# Shaping a nanobody against an antibiotic biosynthesis monooxygenase

The target is a bacterial antibiotic biosynthesis monooxygenase. Its site combines a helical surface with a neighboring strand and the loops around them. The binder is a 124-residue nanobody.

Target sequence: MSDKIEITAFIQSVPGKAAELKQAIIELIKVTVEEPGCEVFKIFQCADDPERFVLWEVFSDAEAMKWHMEQEYTKEYFNLGLAQSTTATRHVELVV

Starting nanobody: QVQLQESGGGLVQAGGSLRLSCTTSGRTSSIYLLSWFRQAPGEEREFVGAISASDGTTYYADSVKGRFTISRDNAKNTFYLQMNSLKTEDTAVYYCAALDRRDGPDSFILQLYWGQGTQVTVSS

Here is the predicted structure of the unmutated complex.
């Protein structure tokens, strides 16, 4: 039985802060991928708008995602105030 | 919708103290993080400090640690920035901000809301 948490998030930078947000996300990736419960943590910059990003993340269960959200490096990312909005949706893979 | 209004800015001599207030209104029950930022003329806006709405943990930029203190009064929907030992380099427009978090069964939204700013001027 899979308890995986699979999420896609759409992130909008604060206007004029796209370069800073990109760098902050890169640093967040480097540490998040080392988490035992992180299976996927991939971020994309939108081709038509450099201020918009897409994050695809998979955690092994709800506790793994909670642990990620409680890390000091995750909190520091939020403290930077570089993302104007984040909209995230949980989804399941459609398999053939 | 979260609305924020700063007050308490003004002119103060170096070495002095000043307290800023930020009153929050609207949908305040889902606020996740309350923050202070500042922007000096010709510079990028920078983080000053924050307080977690869930557990009261505070965070400060290195440049203000030991001099500035954030506190809150939930009954008044207000949080504060106490600024002590002010320096001329603390001169800036100070903004409060709220990071709102709304959870659904299969989704969440984080939204950053900004106040309008209050001027702090530290003279030598």

All structures and outcomes here are model predictions, not experimental results. Numbering is sequential along each chain and follows no antibody scheme. Each round makes replacements in the current lead, the best binder so far, beginning with the starting nanobody.

## Round 1: glutamine in place of Tyr59

Tyr59, in the binder's CDR2 loop, rests against the target's Lys75 and Asn79. Glutamine leaves the predicted hold about as it was, so the lead is unchanged. Gln59 hydrogen-bonds to target Glu72 and Asn79, and binder Asp55 gains a salt bridge to Lys75, perhaps offsetting the lost ring.

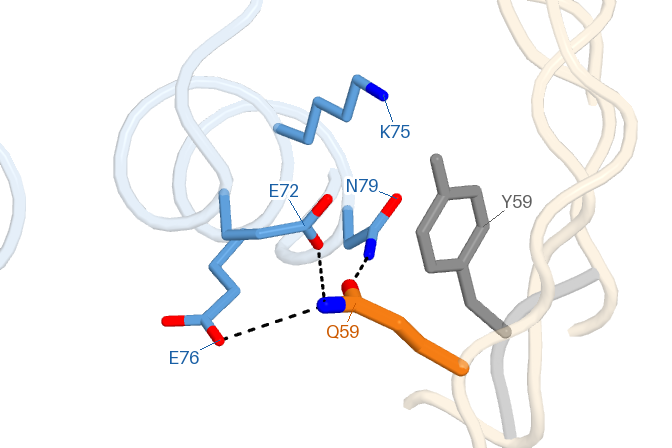
Glutamine (orange) in place of Tyr59 (gray), with target Glu72, Lys75, Glu76 and Asn79 in blue. These views use one predicted model apiece and draw its polar contacts as dashes; the discussion ignores those that don't recur across predictions.

## Round 2: proline in place of Tyr32, aspartate in place of Leu110

Tyr32 in CDR1 grazes target Met69 and Phe78, while Leu110 in CDR3 packs against Phe78 and Thr86. This variant's predicted affinity is far lower than the current lead's. Asp110 keeps a backbone hydrogen bond to Thr86 but loses the packing, and Pro32 makes no lasting contact. A charge beside Phe78 may be costly, though proline could share the blame.

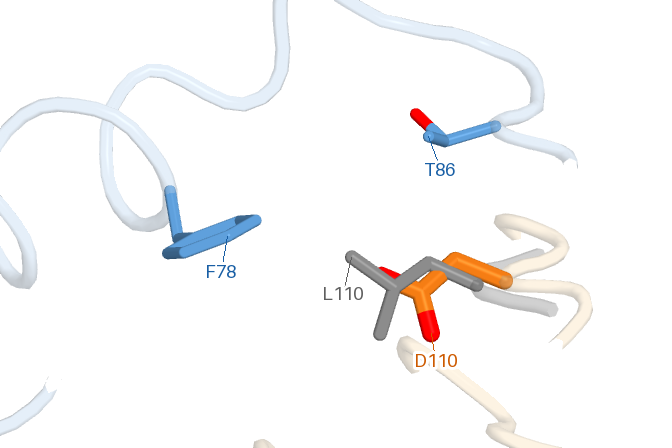
Aspartate in place of Leu110, with target Phe78 and Thr86.

## Round 3: tyrosine in place of Phe108, valine in place of Leu112

In CDR3, Phe108 lies against target Ala88, and Leu112 against Gly81 and Gln84. The binder bearing both replacements is predicted to engage far less tightly than the current lead. It has no reliable placement, so contacts cannot show which change matters.

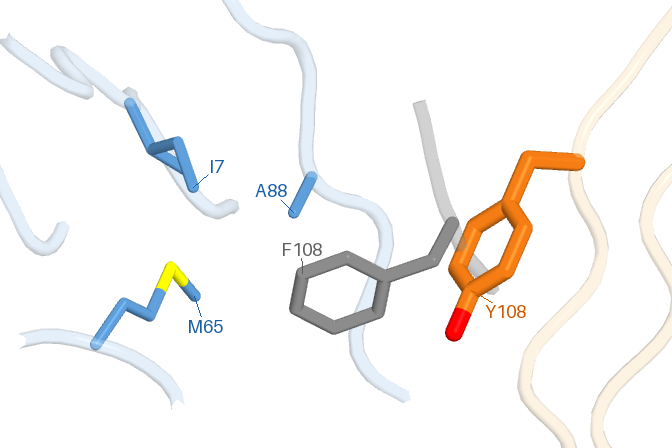
Tyrosine in place of Phe108, overlaid on the earlier design's pose, with target Ile7, Met65 and Ala88.

## Round 4: asparagine in place of Ser52

Ser52 in CDR2 has no persistent contact with the target. The asparagine variant outperforms the current lead in modelled binding and is carried forward. Asn52 finds no steady partner either, so the contacts leave the gain unexplained.

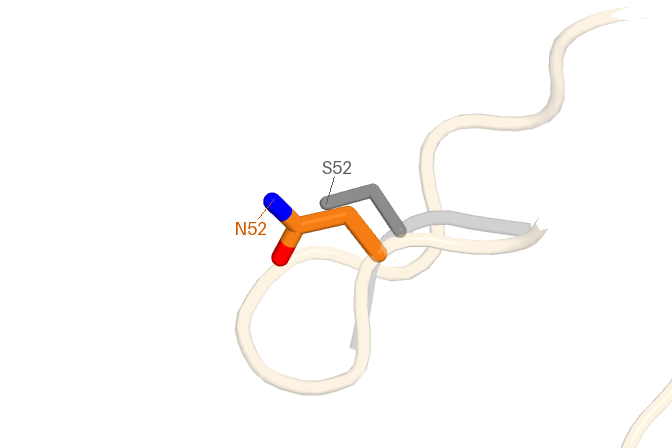
Asparagine in place of Ser52, with no target residue near enough to draw.

## Round 5: tryptophan in place of Phe108

Phe108 meets target Ala88 through both packing and a backbone hydrogen bond. Tryptophan, placed in the current lead, shifts predicted binding sharply for the worse. Trp108 keeps both interactions and also reaches target Ile7, so lost contacts do not explain the drop.

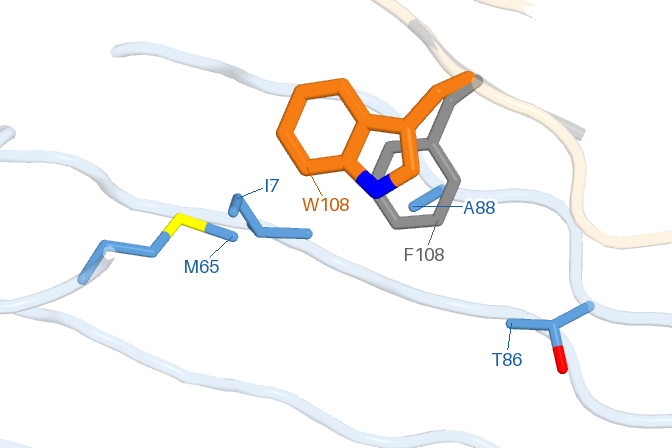
Tryptophan in place of Phe108, with target Ile7, Met65, Thr86 and Ala88.

## Round 6: isoleucine in place of Phe108

The lead still has Phe108 against target Ala88. If you put isoleucine there, expected binding goes down steeply. No dependable pose emerges, but a branched side chain may be a poor substitute for a flat ring.

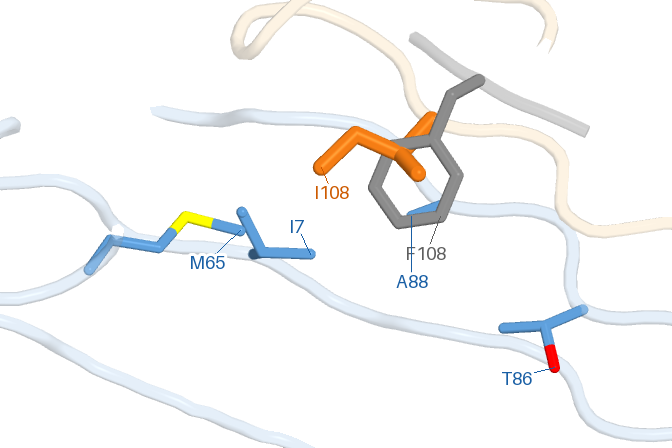
Isoleucine in place of Phe108, with target Ile7, Met65, Thr86 and Ala88.

## Round 7: serine in place of Ile109

Ile109 in CDR3 only brushes target Thr86 and Thr87. Serine leaves the predicted hold looser than the current lead's. The same faint contacts remain, so the cause may lie in how the side chain supports the loop.

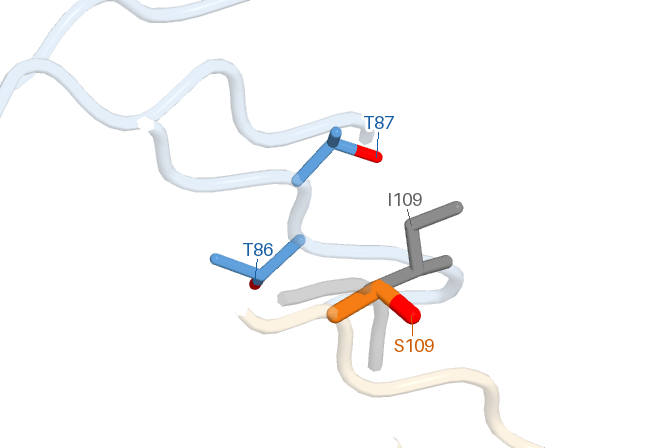
Serine in place of Ile109, with target Thr86 and Thr87.

## Round 8: histidine in place of Leu112

Leu112 nestles against target Gly81 and Gln84, and its backbone hydrogen-bonds to Gln84. With histidine, computed affinity is far lower than the current lead's. The variant's placement is uncertain, though a rigid, polar ring plausibly fits poorly where leucine sits.

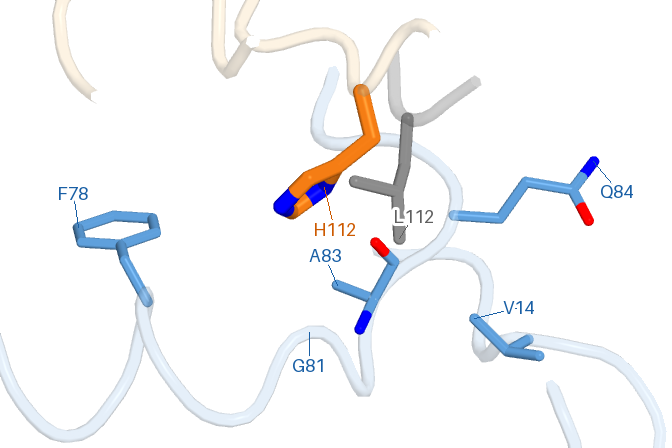
Histidine in place of Leu112, with target Val14, Phe78, Gly81, Ala83 and Gln84.

## Round 9: aspartate in place of Tyr59

In the current lead, Tyr59 leans on target Lys75. The binder bearing aspartate is predicted to engage less tightly. Asp59 has no stable contact, and the binder shifts, gaining hydrogen bonds to target Met69 and Asn79 but losing backbone bonds to Ala88 and Arg90. Since neutral glutamine is tolerated, repulsion from the target's Glu72 and Glu76 is a possible cause.

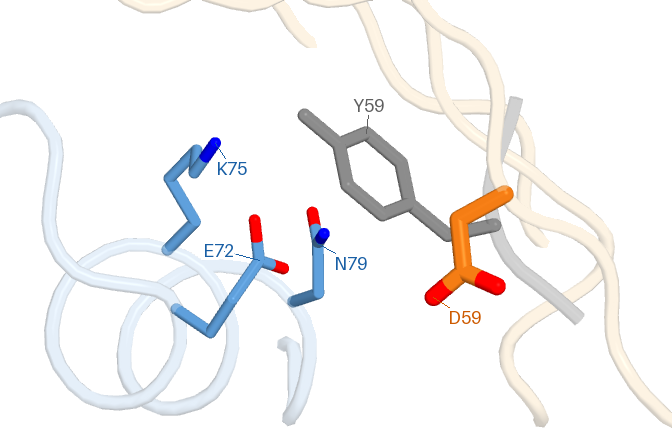
Aspartate in place of Tyr59, with target Glu72, Lys75 and Asn79.

## Round 10: tryptophan in place of Phe108, arginine in place of Gln111

Phe108 sits on target Ala88, and Gln111, also in CDR3, hydrogen-bonds to the backbone of target Gln84. In predicted binding, this variant falls far short of the current lead. It cannot be placed with confidence. Tryptophan alone is already damaging, so arginine's effect is unknown.

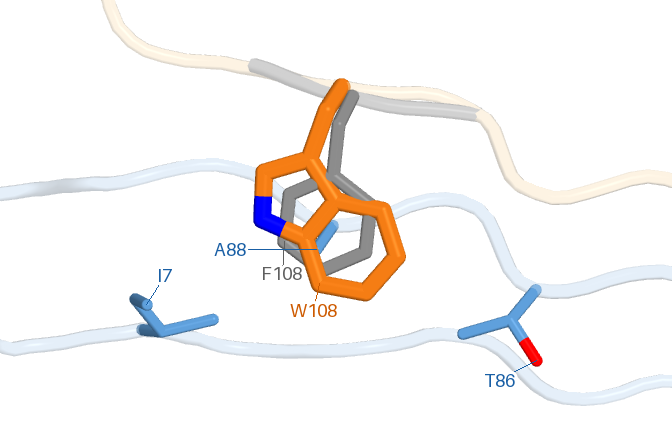
Tryptophan in place of Phe108, with target Ile7, Thr86 and Ala88.

## Round 11: threonine in place of Ile109

Ile109 lightly touches target Thr86 and Thr87. Threonine, placed in the current lead, shifts modelled binding unfavorably. The contacts are again unchanged. Threonine keeps isoleucine's branching but adds a hydroxyl, which suggests that nonpolar character matters here.

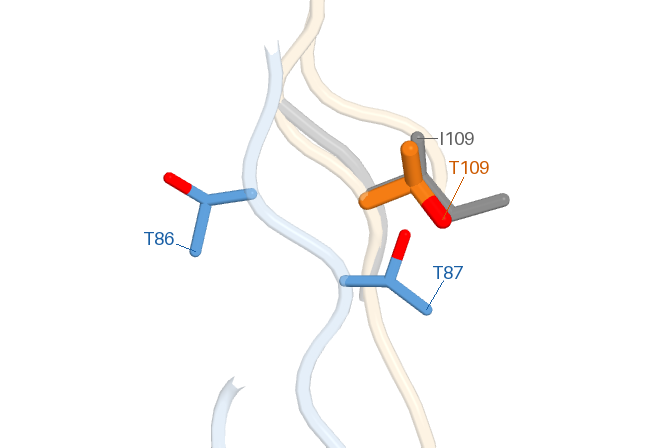
Threonine in place of Ile109, with target Thr86 and Thr87.

## Round 12: tyrosine in place of Asp106, asparagine in place of Leu110

Asp106 in CDR3 pairs backbone to backbone with target Arg90, while Leu110 covers Phe78 and Thr86. If you make both replacements, predicted binding drops far below the current lead's. There is no trustworthy pose to inspect. Losing nonpolar packing at binder position 110 may contribute, but neither change is tested alone.

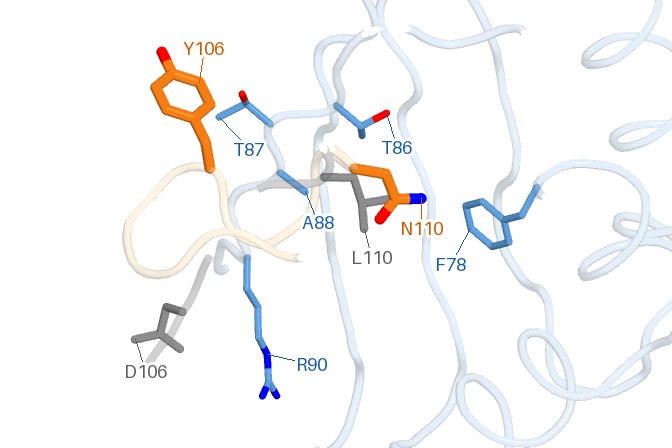
Tyrosine in place of Asp106 and asparagine in place of Leu110, overlaid on the earlier design's pose, with target Phe78, Thr86, Thr87, Ala88 and Arg90.

## Round 13: tryptophan in place of Phe108, phenylalanine in place of Leu110

Phe108 contacts target Ala88, and Leu110 contacts Phe78 and Thr86. Together, the replacements leave the predicted hold tighter, and both join the current lead.

Trp108 now packs against target Ile7, Met65, Ala88 and Arg90. Phe110 keeps leucine's partners, both backbone bonds persist, and binder Asp106 gains packing and a salt bridge with Arg90. Tryptophan alone is strongly unfavorable, so Phe110 may help seat the larger ring. Phenylalanine is never tried alone, and the credit belongs to the pair.

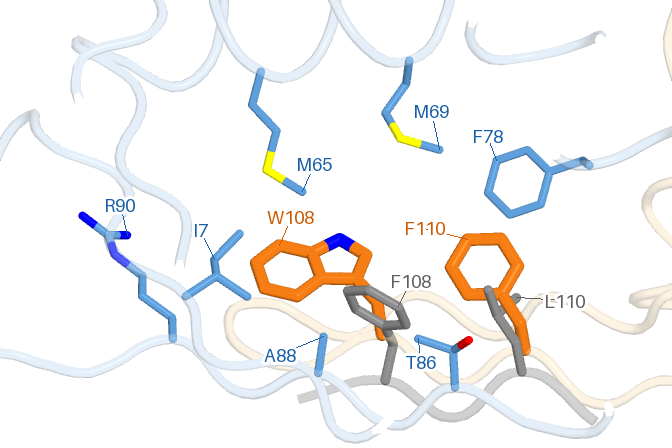
Tryptophan in place of Phe108 and phenylalanine in place of Leu110, with target Ile7, Met65, Met69, Phe78, Thr86, Ala88 and Arg90.

## Round 14: glycine in place of Leu33, valine in place of Ile109

Leu33 in CDR1 presses on target Phe78, while Ile109 skims Thr86 and Thr87. This variant's predicted affinity is higher, making it the current lead.

Gly33 just grazes target Asn79, and Val109 keeps isoleucine's light contacts. Elsewhere in the binder, Ala50 takes over from Phe47 against target Asn79, Phe47 takes over from Phe37 against target Leu80, and Arg45's backbone bonds to target Lys17. Removing bulk may let this face settle differently, though the two replacements cannot be separated.

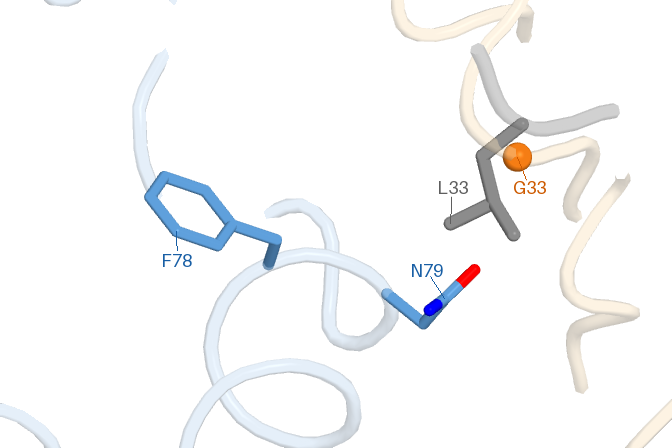
Glycine in place of Leu33, with target Phe78 and Asn79.

## Round 15: glutamine in place of Phe110

Phe110 lies against target Phe78 and Thr86. The binder bearing glutamine is expected to engage less tightly than the current lead. Gln110 adds hydrogen bonds to target Ala83 and Thr86 but leaves Phe78, and binder Asp106 loses its grip on Arg90. The new polar bonds apparently cannot repay those losses.

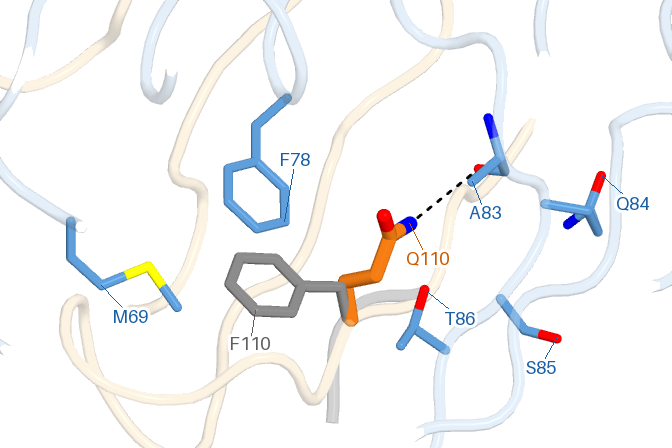
Glutamine in place of Phe110, with target Met69, Phe78, Ala83, Gln84, Ser85 and Thr86.

## Round 16: methionine in place of Trp108

Trp108 spans target Ile7, Met65, Ala88 and Arg90. The methionine variant underperforms the current lead in computed binding. Met108 touches target Met65 and Met69, but its backbone bond to Ala88 disappears, as does binder Asp106's salt bridge. A flexible chain probably anchors the loop less well than a broad ring.

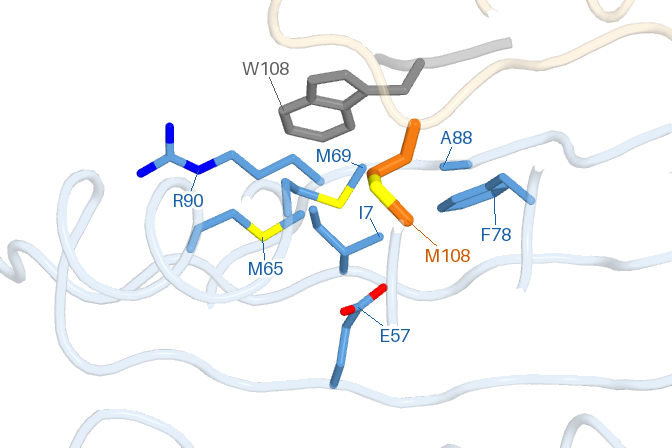
Methionine in place of Trp108, with target Ile7, Glu57, Met65, Met69, Phe78, Ala88 and Arg90.

## Round 17: asparagine in place of Asp106

Asp106 meets target Arg90 through a backbone bond, packing and a salt bridge. Asparagine leaves predicted binding about where it was, and the lead keeps aspartate. Asn106 loses only the salt bridge, suggesting that the charge pairing adds little.

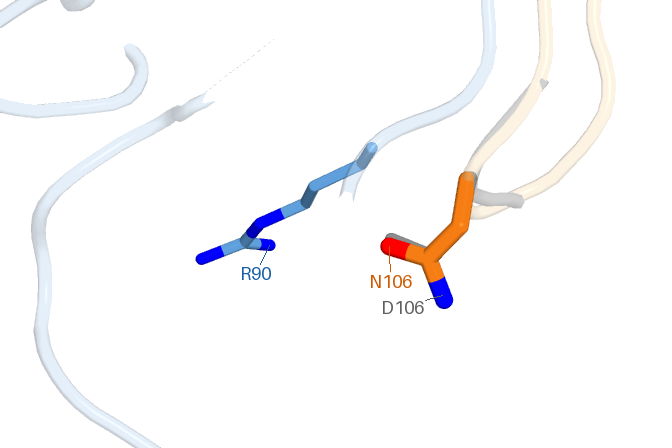
Asparagine in place of Asp106, with target Arg90.

## Round 18: serine in place of Asn52, tyrosine in place of Trp108

Asn52 now brushes target Lys75 and Asn79, while Trp108 covers Ile7, Met65, Ala88 and Arg90. If you make both replacements in the current lead, predicted binding goes down. Tyr108 hydrogen-bonds to target Glu57 but gives up Ile7 and Arg90, and Ser52 grazes only Asn79. Both the smaller ring and the reversal of round 4 could contribute.

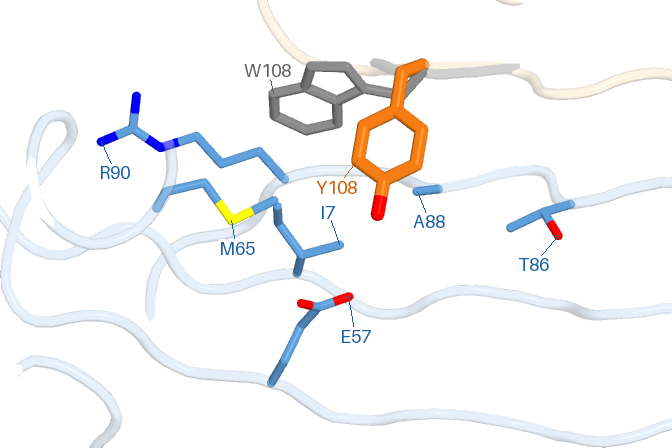
Tyrosine in place of Trp108, with target Ile7, Glu57, Met65, Thr86, Ala88 and Arg90.

## The resulting design

The best design is the lead from round 14, predicted to bind far better than the start. It carries Gly33, Asn52, Trp108, Val109 and Phe110.

Final nanobody: QVQLQESGGGLVQAGGSLRLSCTTSGRTSSIYGLSWFRQAPGEEREFVGAINASDGTTYYADSVKGRFTISRDNAKNTFYLQMNSLKTEDTAVYYCAALDRRDGPDSWVFQLYWGQGTQVTVSS

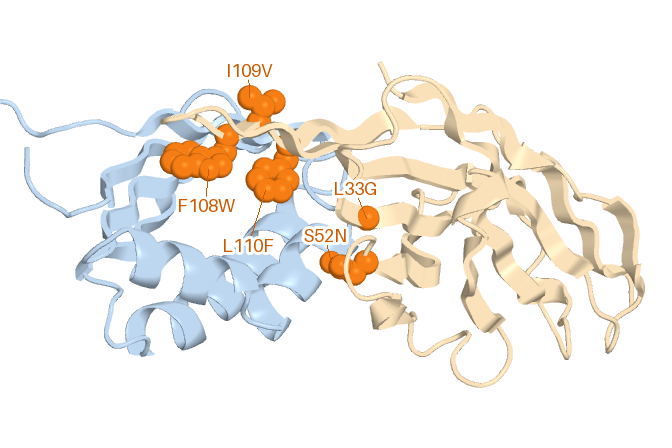
The final complex, with the target pale blue, the binder pale orange and side chains that differ from the start as orange spheres.

## What this target wants

The predictions favor a CDR3 running along the target's strand, with binder positions 106, 108, 110 and 112 making backbone bonds to target Arg90, Ala88, Thr86 and Gln84, respectively. They favor tryptophan at 108, reaching target Ile7 and Met65, when paired with phenylalanine at 110 against target Phe78. Leucine is worth keeping at 112, and a nonpolar branched residue at 109, while the charge at 106 appears optional.

Outside CDR3, they favor asparagine at binder position 52 and glycine at 33, the latter tested only alongside Val109. Position 59 accepts tyrosine or glutamine, and the framework's Phe37 and Phe47 cover target Gly81 and Leu80.

In the binder, the predictions argue against polar residues at 109 and 110, histidine at 112, aspartate at 59, nonaromatic residues at 108, and Trp108 alongside Leu110.